Substitutions in a minibinder against a Bacteroidota alpha/beta hydrolase

The binder covers a surface of this Bacteroidota alpha/beta hydrolase made of short helices and neighbouring loops, where methionine, phenylalanine, proline and valine side chains lie among charged and polar groups. The 89-residue minibinder lays its first helix across this patch, with a further contact from its third helix and the loop that follows.

Target sequence: MTTPILLLHGALGSAAQFDILKTHLPKDRPVFALNFPGHGGEPTDAPFSMKGFSDFVLQFLEKEKISQADIFGYSMGGYVALYLAWKNPERVRRIFTLGTKLDWSPETAASMNRMFNPEKIEAKVPQFAESLAKTHTPLDWKEVCRNTAAFLADLGDGKGIPKEAFGQIACPVTIGLGDSDNVVTQEESRTVADALPNGRFEILAGCKHPIEQTDFVLLAERVKEFFAEM

Starting binder: GFSEEDLEKVEELEIILRKYLYQFYYDVVYEGEDDIEAMLRTLKELLEDAKKIGLNDNLWEFLKEEKKKIYRAVEDADEYVEELVEEYR

Modelled complex:
Amino acid sequence: MTTPILLLHGALGSAAQFDILKTHLPKDRPVFALNFPGHGGEPTDAPFSMKGFSDFVLQFLEKEKISQADIFGYSMGGYVALYLAWKNPERVRRIFTLGTKLDWSPETAASMNRMFNPEKIEAKVPQFAESLAKTHTPLDWKEVCRNTAAFLADLGDGKGIPKEAFGQIACPVTIGLGDSDNVVTQEESRTVADALPNGRFEILAGCKHPIEQTDFVLLAERVKEFFAEM
Amino acid sequence: GFSEEDLEKVEELEIILRKYLYQFYYDVVYEGEDDIEAMLRTLKELLEDAKKIGLNDNLWEFLKEEKKKIYRAVEDADEYVEELVEEYR
């Protein structure tokens, strides 16, 4: 059985964030884009947490009888992938992250949470609010925003991956970052890539933070190349 | 309705529209940029990308109406969109 590829979405996202990327990935490997609890119509009855999102991925692996997977994680999804590999190293073969915030503090969480104010989104960019409503139906997209903001505040309060733990993530990891990403710094990305035993840092030219603005052909080439390595 | 050829171009335009919807969202919500300035910049960039597709009159009208939806909360947006679309067309 060929090792499957899992695609893990970012904050406010869903499996639909990968609709374009999937068309550029190899056809000879199973590819699964997941909706985390409380996203994309997937129900939840618990607060968002790293453990909760990681456990959801583990449950998917068990349900699909997948012993080990390659994981592409966008933003929040990349952080969940790293957490999963930290806690369950036998289940994760390789990780490629894109635009993942890795350096968390209360200050960082507050900065990131400027993106998740549903009243401002609705007032300033009502078509984006409508897009979120369609993406997350029948969930309340405003609650998705609020739950995300609370989750990021928890990461800022030390409920994420301790900095010392990156050295314990043994699988090969590529930390990917767009050269024009204004949310995630090259410094924080390189610092983590250097701390990972089998880490590497990769710049994607001409790419900003939102995956929707990415060069999907370039991204797919880099992801395919990395996941094809033994 | 659109012809079969036009439908492929509509798909390309929808990708471009989604790209610039996200850019506008980040610029005004995350960066806190002035919404008129962000609109004018993203609108010009969007029109440059769209022009490369090679649009007929029906597709230019489609693009114009979809852009009004993106920027509908911006004061006087319809006037700016009309003016810039005609300039690039």
């Amino acid at each position: 059985m060929t090792t499957p590829i899992l695609l893990l979405h970012g904050a406010l996202g869903s499996a639909a964030q990968f609709d374009i990327l999937k068309t550029h990935l190899p056809k000879d490997r199973p590819v699964f884009a997941l909706n985390f609890p409380g996203h994309g119509g997937e129900p939840t009855d618990a607060p968002f947490s790293m453990k909760g999102f990681s456990d959801f991925v583990l449950q998917f692996l068990e349900k699909e009888k997948i012993s080990q997977a390659d994981i592409f994680g966008y933003s929040m999804g990349g952080y969940v992938a790293l957490y999963l590999a930290w806690k369950n190293p036998e289940r994760v073969r390789r990780i490629f992250t894109l635009g993942t915030k890795l350096d968390w503090s209360p200050e960082t969480a507050a900065s990131m949470n400027r993106m998740f104010n549903p009243e401002k989104i609705e007032a300033k960019v009502p078509q984006f609010a409508e897009s979120l409503a369609k993406t997350h139906t029948p969930l309340d997209w405003k609650e998705v925003c609020r739950n995300t903001a609370a989750f990021l505040a928890d990461l800022g309060d030390g409920k994420g991956i301790p900095k010392e733990a990156f050295g314990q993530i043994a699988c090969p990891v590529t930390i990917g970052l767009g050269d024009s990403d204004n949310v995630v710094t090259q410094e924080e990305s390189r610092t983590v890539a250097d701390a990972l035993p089998n880490g590497r840092f990769e710049i994607l030219a001409g790419c900003k933070h939102p995956i929707e603005q990415t060069d999907f052909v370039l991204l797919a080439e880099r992801v395919k190349e990395f996941f094809a390595e033994m | 309705g659109f012809s079969e050829e036009d439908l492929e171009k509509v798909e390309e335009l929808e990708i471009i529209l989604r790209k610039y919807l996200y850019q506008f969202y980040y610029d005004v919500v995350y960066e806190g940029e002035d919404d008129i300035e962000a609109m004018l910049r993203t609108l010009k960039e969007l029109l440059e990308d769209a022009k490369k597709i090679g649009l007929n009159d029906n597709l230019w009208e489609f693009l114009k109406e979809e852009k009004k939806k993106i920027y509908r909360a911006v004061e006087d947006a319809d006037e700016y969109v009309e003016e810039l679309v005609e300039e690039y067309r």

All structures and changes in binding described here come from computation, not from experiment. Each candidate is built on the current lead, initially the starting binder, and compared with it.

1. E8K/Y26M/R72Q is predicted to impair binding. The binder's Tyr26, in the first helix, rests against target Met115, His209 and Pro210, and the slimmer methionine no longer reaches His209. In the binder's loop, Gln72 gives up arginine's salt bridge to target Glu130 but gains a backbone hydrogen bond with Gln127. Position 8 has no lasting contact either way. Losing the ring at 26 is a plausible cost, though it is not tested alone.

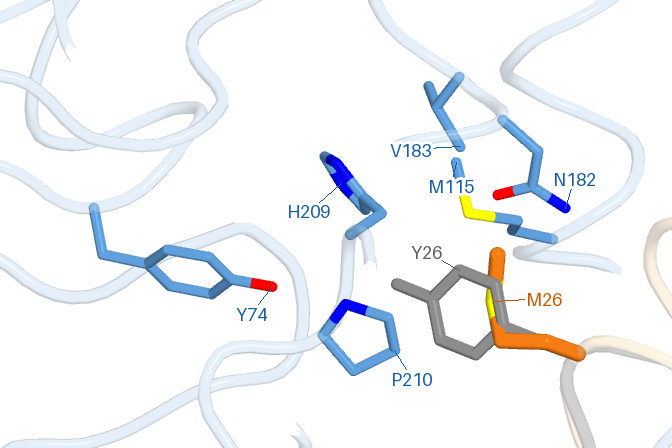
Y26M near target Met115, His209 and Pro210, with the old side chain in gray, the new one in orange and target residues in blue. The close-ups each come from a single predicted structure, whose polar contacts are dashed; some don't hold up in repeat predictions, and the text doesn't count them.

2. With R18N/Y22V/L55K, predicted affinity falls sharply. The binder's Arg18 lies against target Glu212, a natural partner for a long, positive side chain, whereas asparagine only grazes it. Val22 stays against target Pro210 and Glu212 but lacks tyrosine's contact with Phe128 and its hydrogen bond to Glu212. Lys55, like the leucine it replaces, is off the interface. Any of the three could contribute.

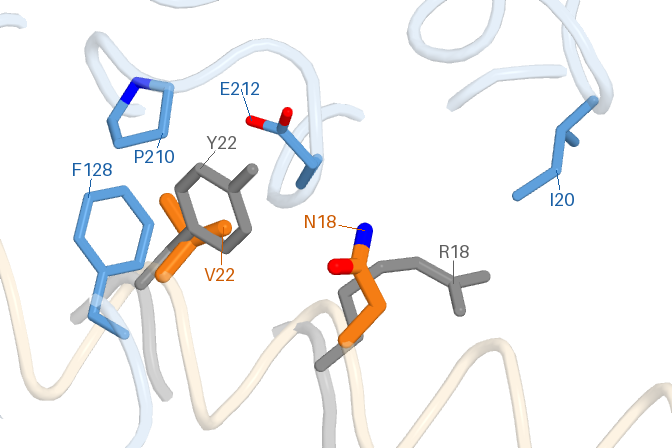
Y22V and R18N beside target Phe128, Pro210 and Glu212.

3. I15V/Y22F/E66D also underperforms in silico by a wide margin. Without a hydroxyl, the binder's Phe22 cannot hydrogen-bond to target Glu212, and it slips off Pro210 while keeping Phe128. Val15 still meets target Ile20, and the shorter Asp66 loses a faint contact with target Gln127. These modest changes do not clearly account for so large a drop.

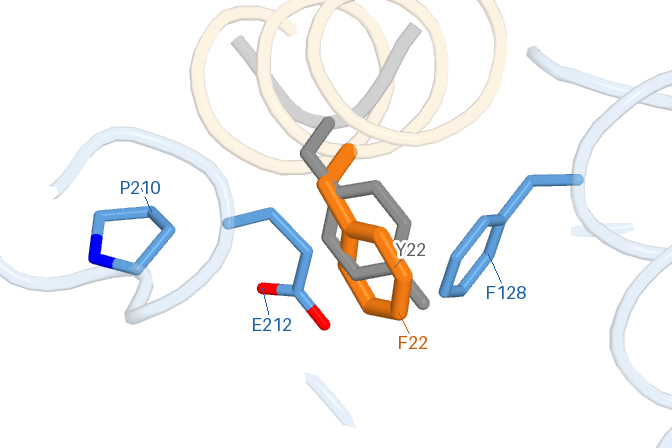
Y22F with target Phe128, Pro210 and Glu212.

4. Predicted binding is reduced for Y22F/Q23R/R72K. The binder's Gln23 hydrogen-bonds to target Lys208 and Gln213, and arginine forfeits both bonds while bringing a positive charge close to that lysine. Phe22 again lacks the bond to target Glu212, and Lys72 loses hold of target Pro126 and Glu130. Repulsion at position 23 is a reasonable suspect among several.

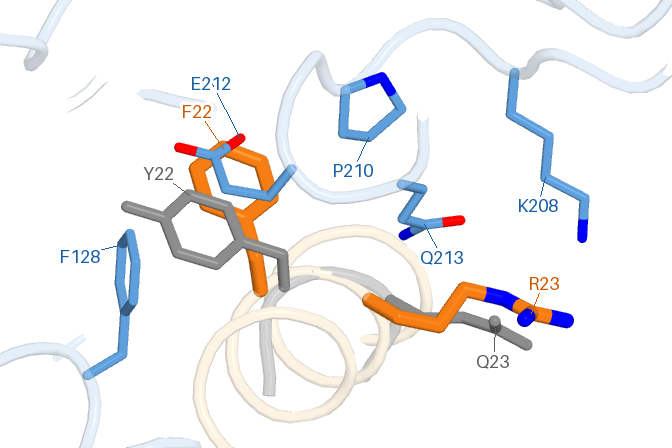
Y22F and Q23R near target Phe128, Lys208, Glu212 and Gln213.

5. For I15V/L21F/A73L, predicted affinity falls. The binder's Phe21 keeps leucine's contacts with target Gln127 and Phe128 and extends to Ser131. However, Val15 now falls short of target Ile20, and Leu73 loses the contact that the small alanine makes with target Pro126. A gain at 21 could be masked by these losses, or the ring could itself fit poorly.

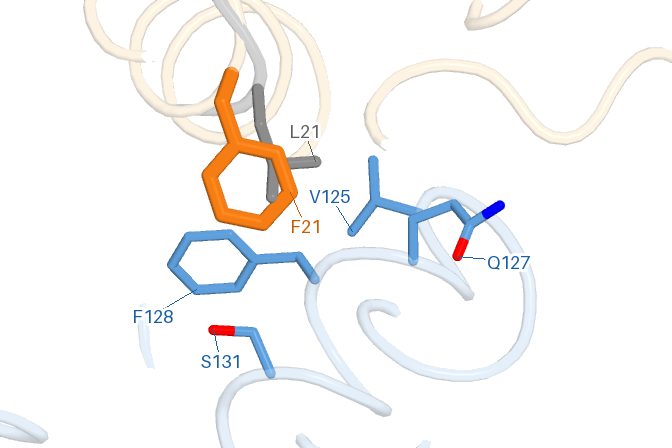
L21F among target Val125, Gln127, Phe128 and Ser131.

6. L21I on its own is predicted to impair binding. The binder's leucine touches both Gln127 and Phe128 of the target, while isoleucine keeps only Phe128. The two are the same size and similarly hydrophobic, so shape is the likely issue: isoleucine branches closer to the backbone, which changes its reach and suits a helix somewhat less well.

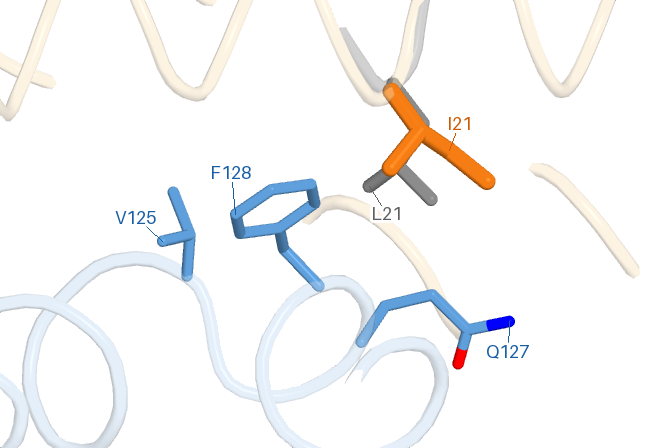
L21I next to target Val125, Gln127 and Phe128.

7. R18F/K69S/R72K brings a steep fall in predicted affinity. The binder's Phe18 still lies against target Glu212 but offers the acid no complementary charge. Lys72 trades target Pro126 and the Glu130 salt bridge for contact with Gln127, and Ser69 gains a backbone hydrogen bond with that same glutamine. Both replacements of Arg18 so far accompany large losses, which suggests a role for arginine without isolating it.

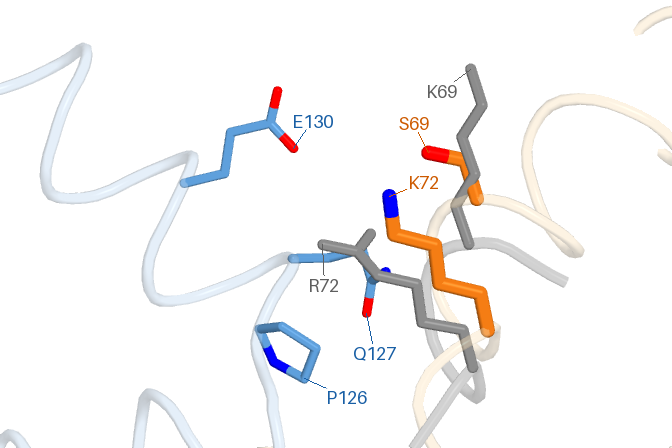
R72K and K69S beside target Pro126, Gln127 and Glu130.

8. K69R leaves predicted binding essentially unchanged. Lysine at this position in the binder's third helix just brushes target Gln127, and arginine brushes both Gln127 and Glu130. The charge is conserved and no firm contact forms, which probably explains the indifference. The current lead keeps its lysine.

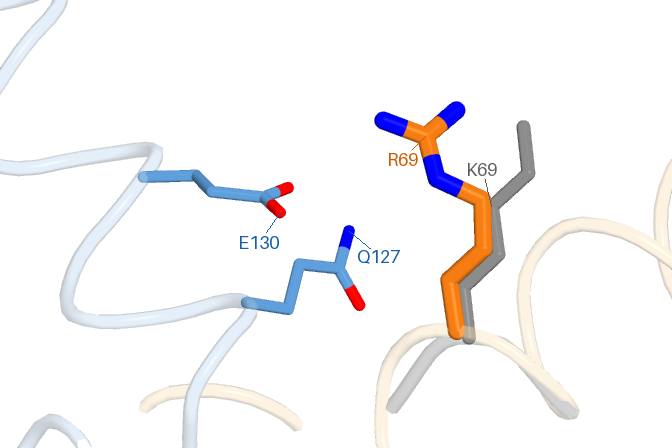
K69R near target Gln127 and Glu130.

9. With V28I, predicted binding is greatly reduced. The binder's Val28 sits against target Lys124, and isoleucine adds a contact with Val125. Elsewhere, the binder's Arg18 comes away from target Glu212, and Tyr26 leaves target Pro210 for Asn182. One extra carbon may be enough to nudge the whole helix, so a local gain need not mean a better interface.

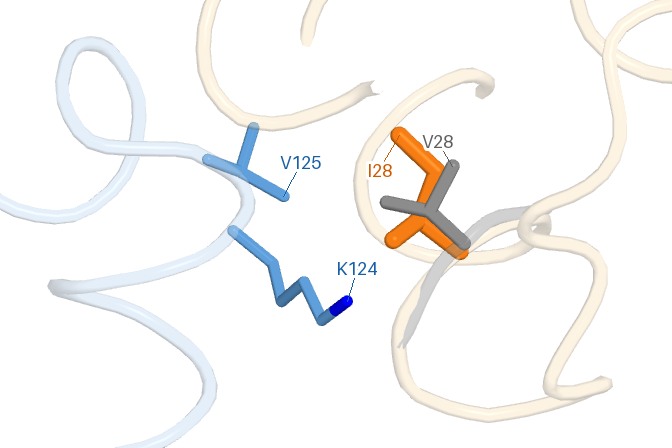
V28I against target Lys124 and Val125.

10. Q23F/Y25F/D35I underperforms badly in silico. The binder cannot be placed reliably on the target, so only the old contacts offer clues. Its Tyr25 nestles among target Met115, Ile121 and Phe128 and hydrogen-bonds to the Met115 backbone. Phenylalanine has no hydroxyl to offer there, nor can it reproduce Gln23's bonds to target Lys208 and Gln213. Asp35 only skims target Lys124. Removing polar anchors at two positions is a plausible cause.

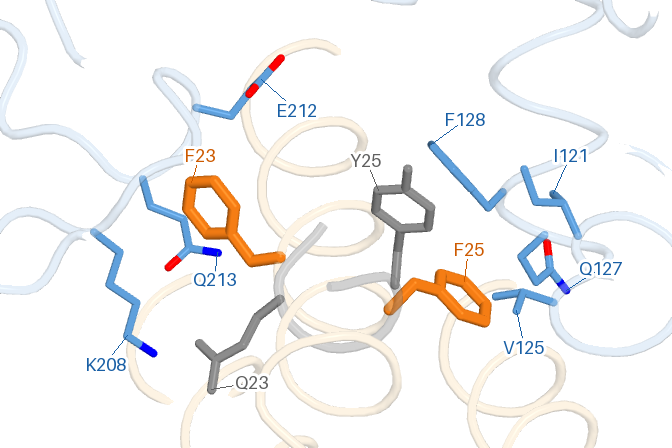
Y25F and Q23F with target Ile121, Phe128, Lys208 and Gln213.

11. Y25V/Y30V/R72F is predicted to impair binding severely, and again no dependable binding position emerges. In the current lead, Tyr30 covers target Arg114, Met115 and Val183 and forms a backbone hydrogen bond with Arg114. Valines at 25 and 30 would strip much of the aromatic cover from Met115, while Phe72 cannot pair with target Glu130. The individual costs cannot be separated.

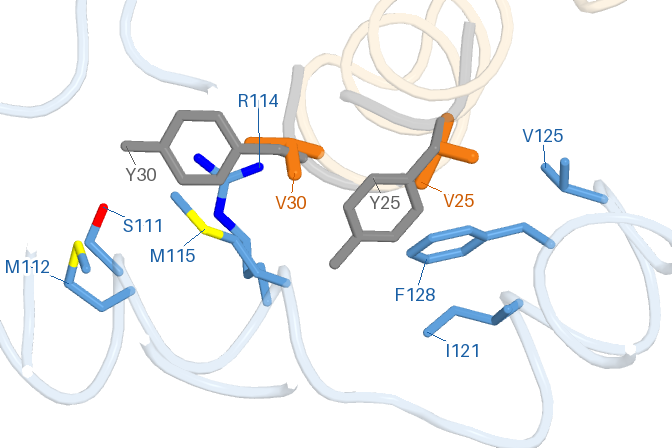
Y30V and Y25V around target Arg114, Met115, Ile121 and Phe128.

12. Predicted affinity drops heavily with Y26R/V29K/R72K. This complex is also too uncertain to read contacts from. The binder's Val29 normally tucks against target Met115, Lys120 and Ile121, and Tyr26 flanks the same methionine. Putting positive charges into this largely nonpolar area, near target Arg114 and Lys120, is probably unfavorable. Lys72 may add to the loss.

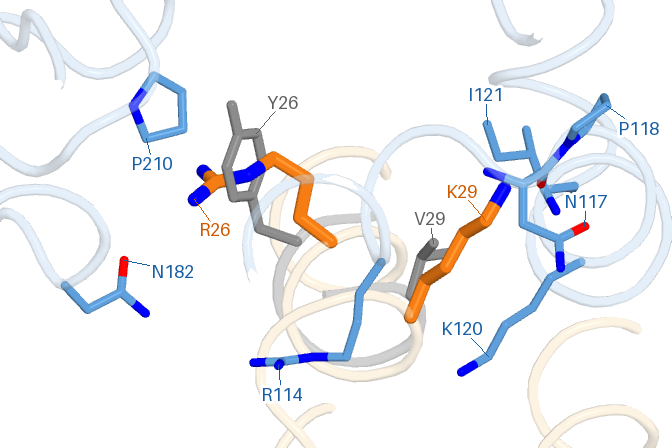
V29K and Y26R, laid onto the earlier design's pose, near target Arg114, Lys120, Ile121 and Pro210.

13. Y26W/D35E/A73V underperforms the current lead in silico. The binder's Trp26 keeps all of tyrosine's partners and adds target Val183. Glu35, in the second helix, reaches target Lys124 for a salt bridge, and Val73 stays on target Pro126. Apart from a lost backbone hydrogen bond between binder Ile70 and target Gln127, the contacts look richer, and they do not explain the result.

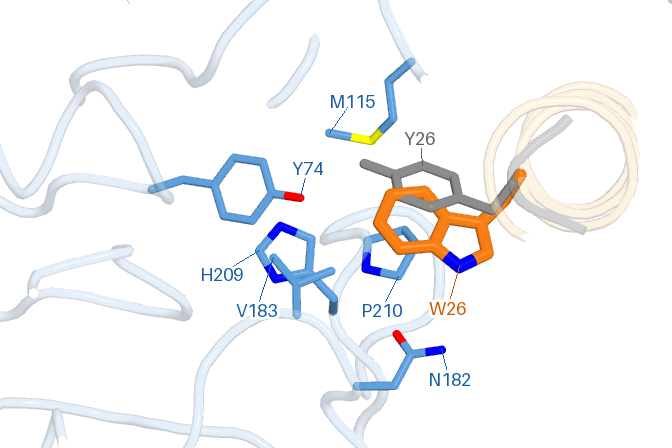
Y26W with target Met115, Val183, His209 and Pro210.

14. For L21D/Y30E/D35N, predicted binding is strongly reduced. The binder's Asp21 hardly reaches target Phe128 and leaves Gln127, putting a charge where leucine supplied a nonpolar surface. Glu30 gains a salt bridge with target Arg114 but loses Val183, while Asn35 remains marginal at target Lys124. Contacts with target Ile20, Glu212 and Gln213 also suffer. The new ion pair apparently cannot make up for the lost packing.

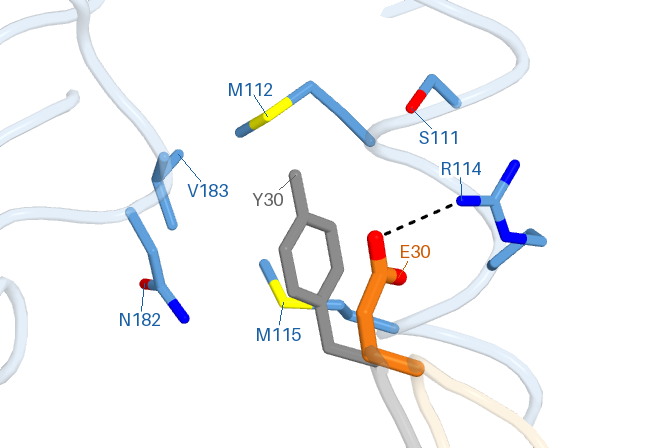
Y30E near target Arg114, Met115 and Val183.

15. Y22V/R72Q/D76G is predicted to improve binding and becomes the current lead, with all three substitutions carried forward. The binder's Val22 keeps target Pro210 and Glu212, giving up Phe128 and the hydrogen bond. Gln72 stays on target Pro126 without the Glu130 salt bridge, and loop position 76 has no lasting contact before or after. The binder's Arg18 shifts from packing against target Glu212 to hydrogen-bonding with Ser131.

Y22V and R72Q each appear earlier in losing combinations, so context matters. Valine may leave Arg18 room to move, or glycine may ease the loop, but no single substitution can take the credit. Neither the tyrosine's hydrogen bond nor the Glu130 salt bridge seems essential.

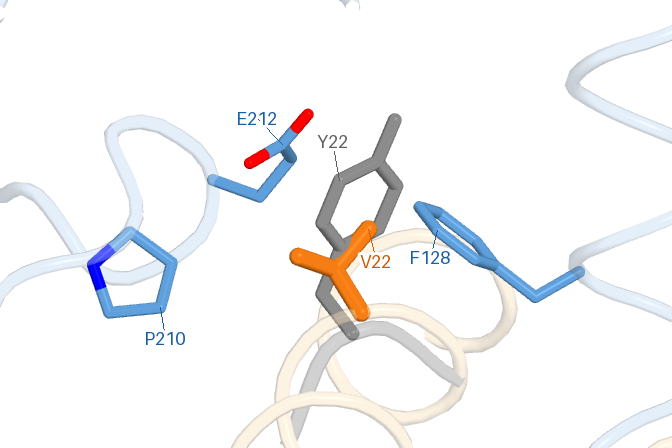
Y22V beside target Phe128, Pro210 and Glu212.

16. With K67A, predicted affinity rises, and the substitution joins the current lead. Neither lysine nor alanine at this position in the binder's third helix makes a steady contact with the target, and the backbone hydrogen bond from binder Ile70 to target Gln127 disappears. The contacts therefore offer no explanation. Alanine's strong preference for helices, or the removal of a positive charge, could help indirectly.

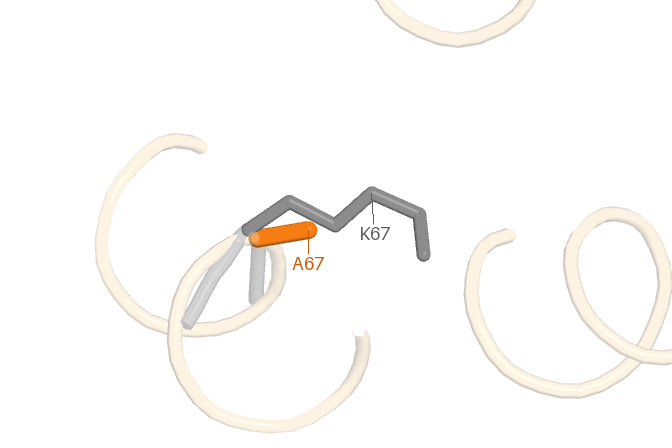
K67A, with no target residue close enough to be drawn.

17. Predicted binding is about the same after Q72V, so the current lead keeps its glutamine. Both side chains rest on target Pro126, suggesting that this contact needs no polar group. A salt bridge appears elsewhere, between binder Glu45 and target Lys208, without a clear benefit.

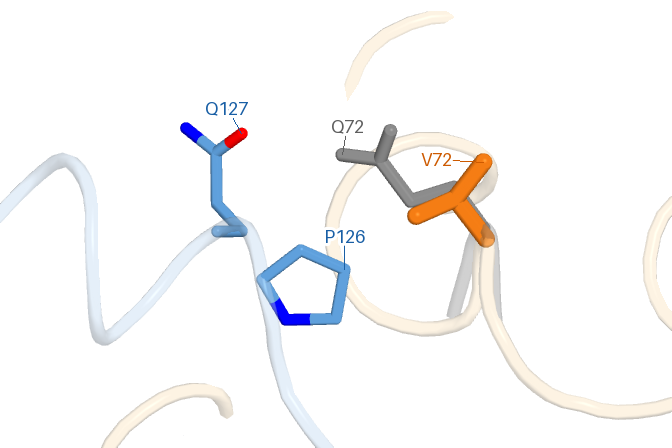
Q72V next to target Pro126 and Gln127.

The best design overall is candidate 16, which carries Y22V/K67A/R72Q/D76G. It far outperforms the starting binder in silico, and its interface is modelled with confidence.

Final binder: GFSEEDLEKVEELEIILRKYLVQFYYDVVYEGEDDIEAMLRTLKELLEDAKKIGLNDNLWEFLKEEAKKIYQAVEGADEYVEELVEEYR

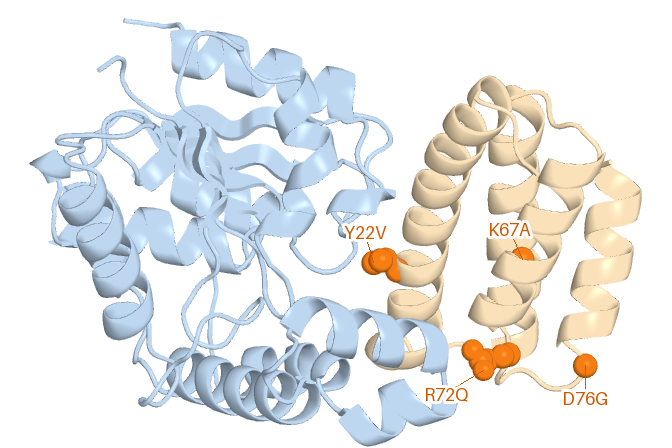
The whole final complex, with the target in pale blue, the binder in pale orange and side chains that differ from the start as orange spheres.

For this target, the predictions favor a helix that wraps Met115 in aromatic and small hydrophobic side chains. On the binder, that means Tyr25, which also hydrogen-bonds to the methionine's backbone, along with Tyr26 toward target His209 and Pro210, Val29 toward Ile121, and Tyr30 toward Arg114 and Val183. Leu21 suits target Gln127 and Phe128, Phe24 covers Val125, and Ile15 meets Ile20. Around these, the favored polar groups are Arg18, which in the final model bonds to target Ser131 and pairs with Glu212, Gln23 at target Gln213, and Glu31 at target Asn182. Most of this evidence comes from combined substitutions, and Phe24 and Glu31 are never varied.

The predictions also favor valine at binder position 22 when it comes with Gln72 and Gly76, and alanine at 67, away from the interface. Glutamine or valine serves at 72, and lysine or arginine at 69. The clearest things to avoid are isoleucine at 21 and at 28, each predicted to impair binding on its own. Charges at 21, 26, 29 or 30, a positive side chain facing target Lys208, and loss of Arg18 or Tyr25 also look unfavorable. Extra contacts and salt bridges alone are a poor guide to predicted affinity here.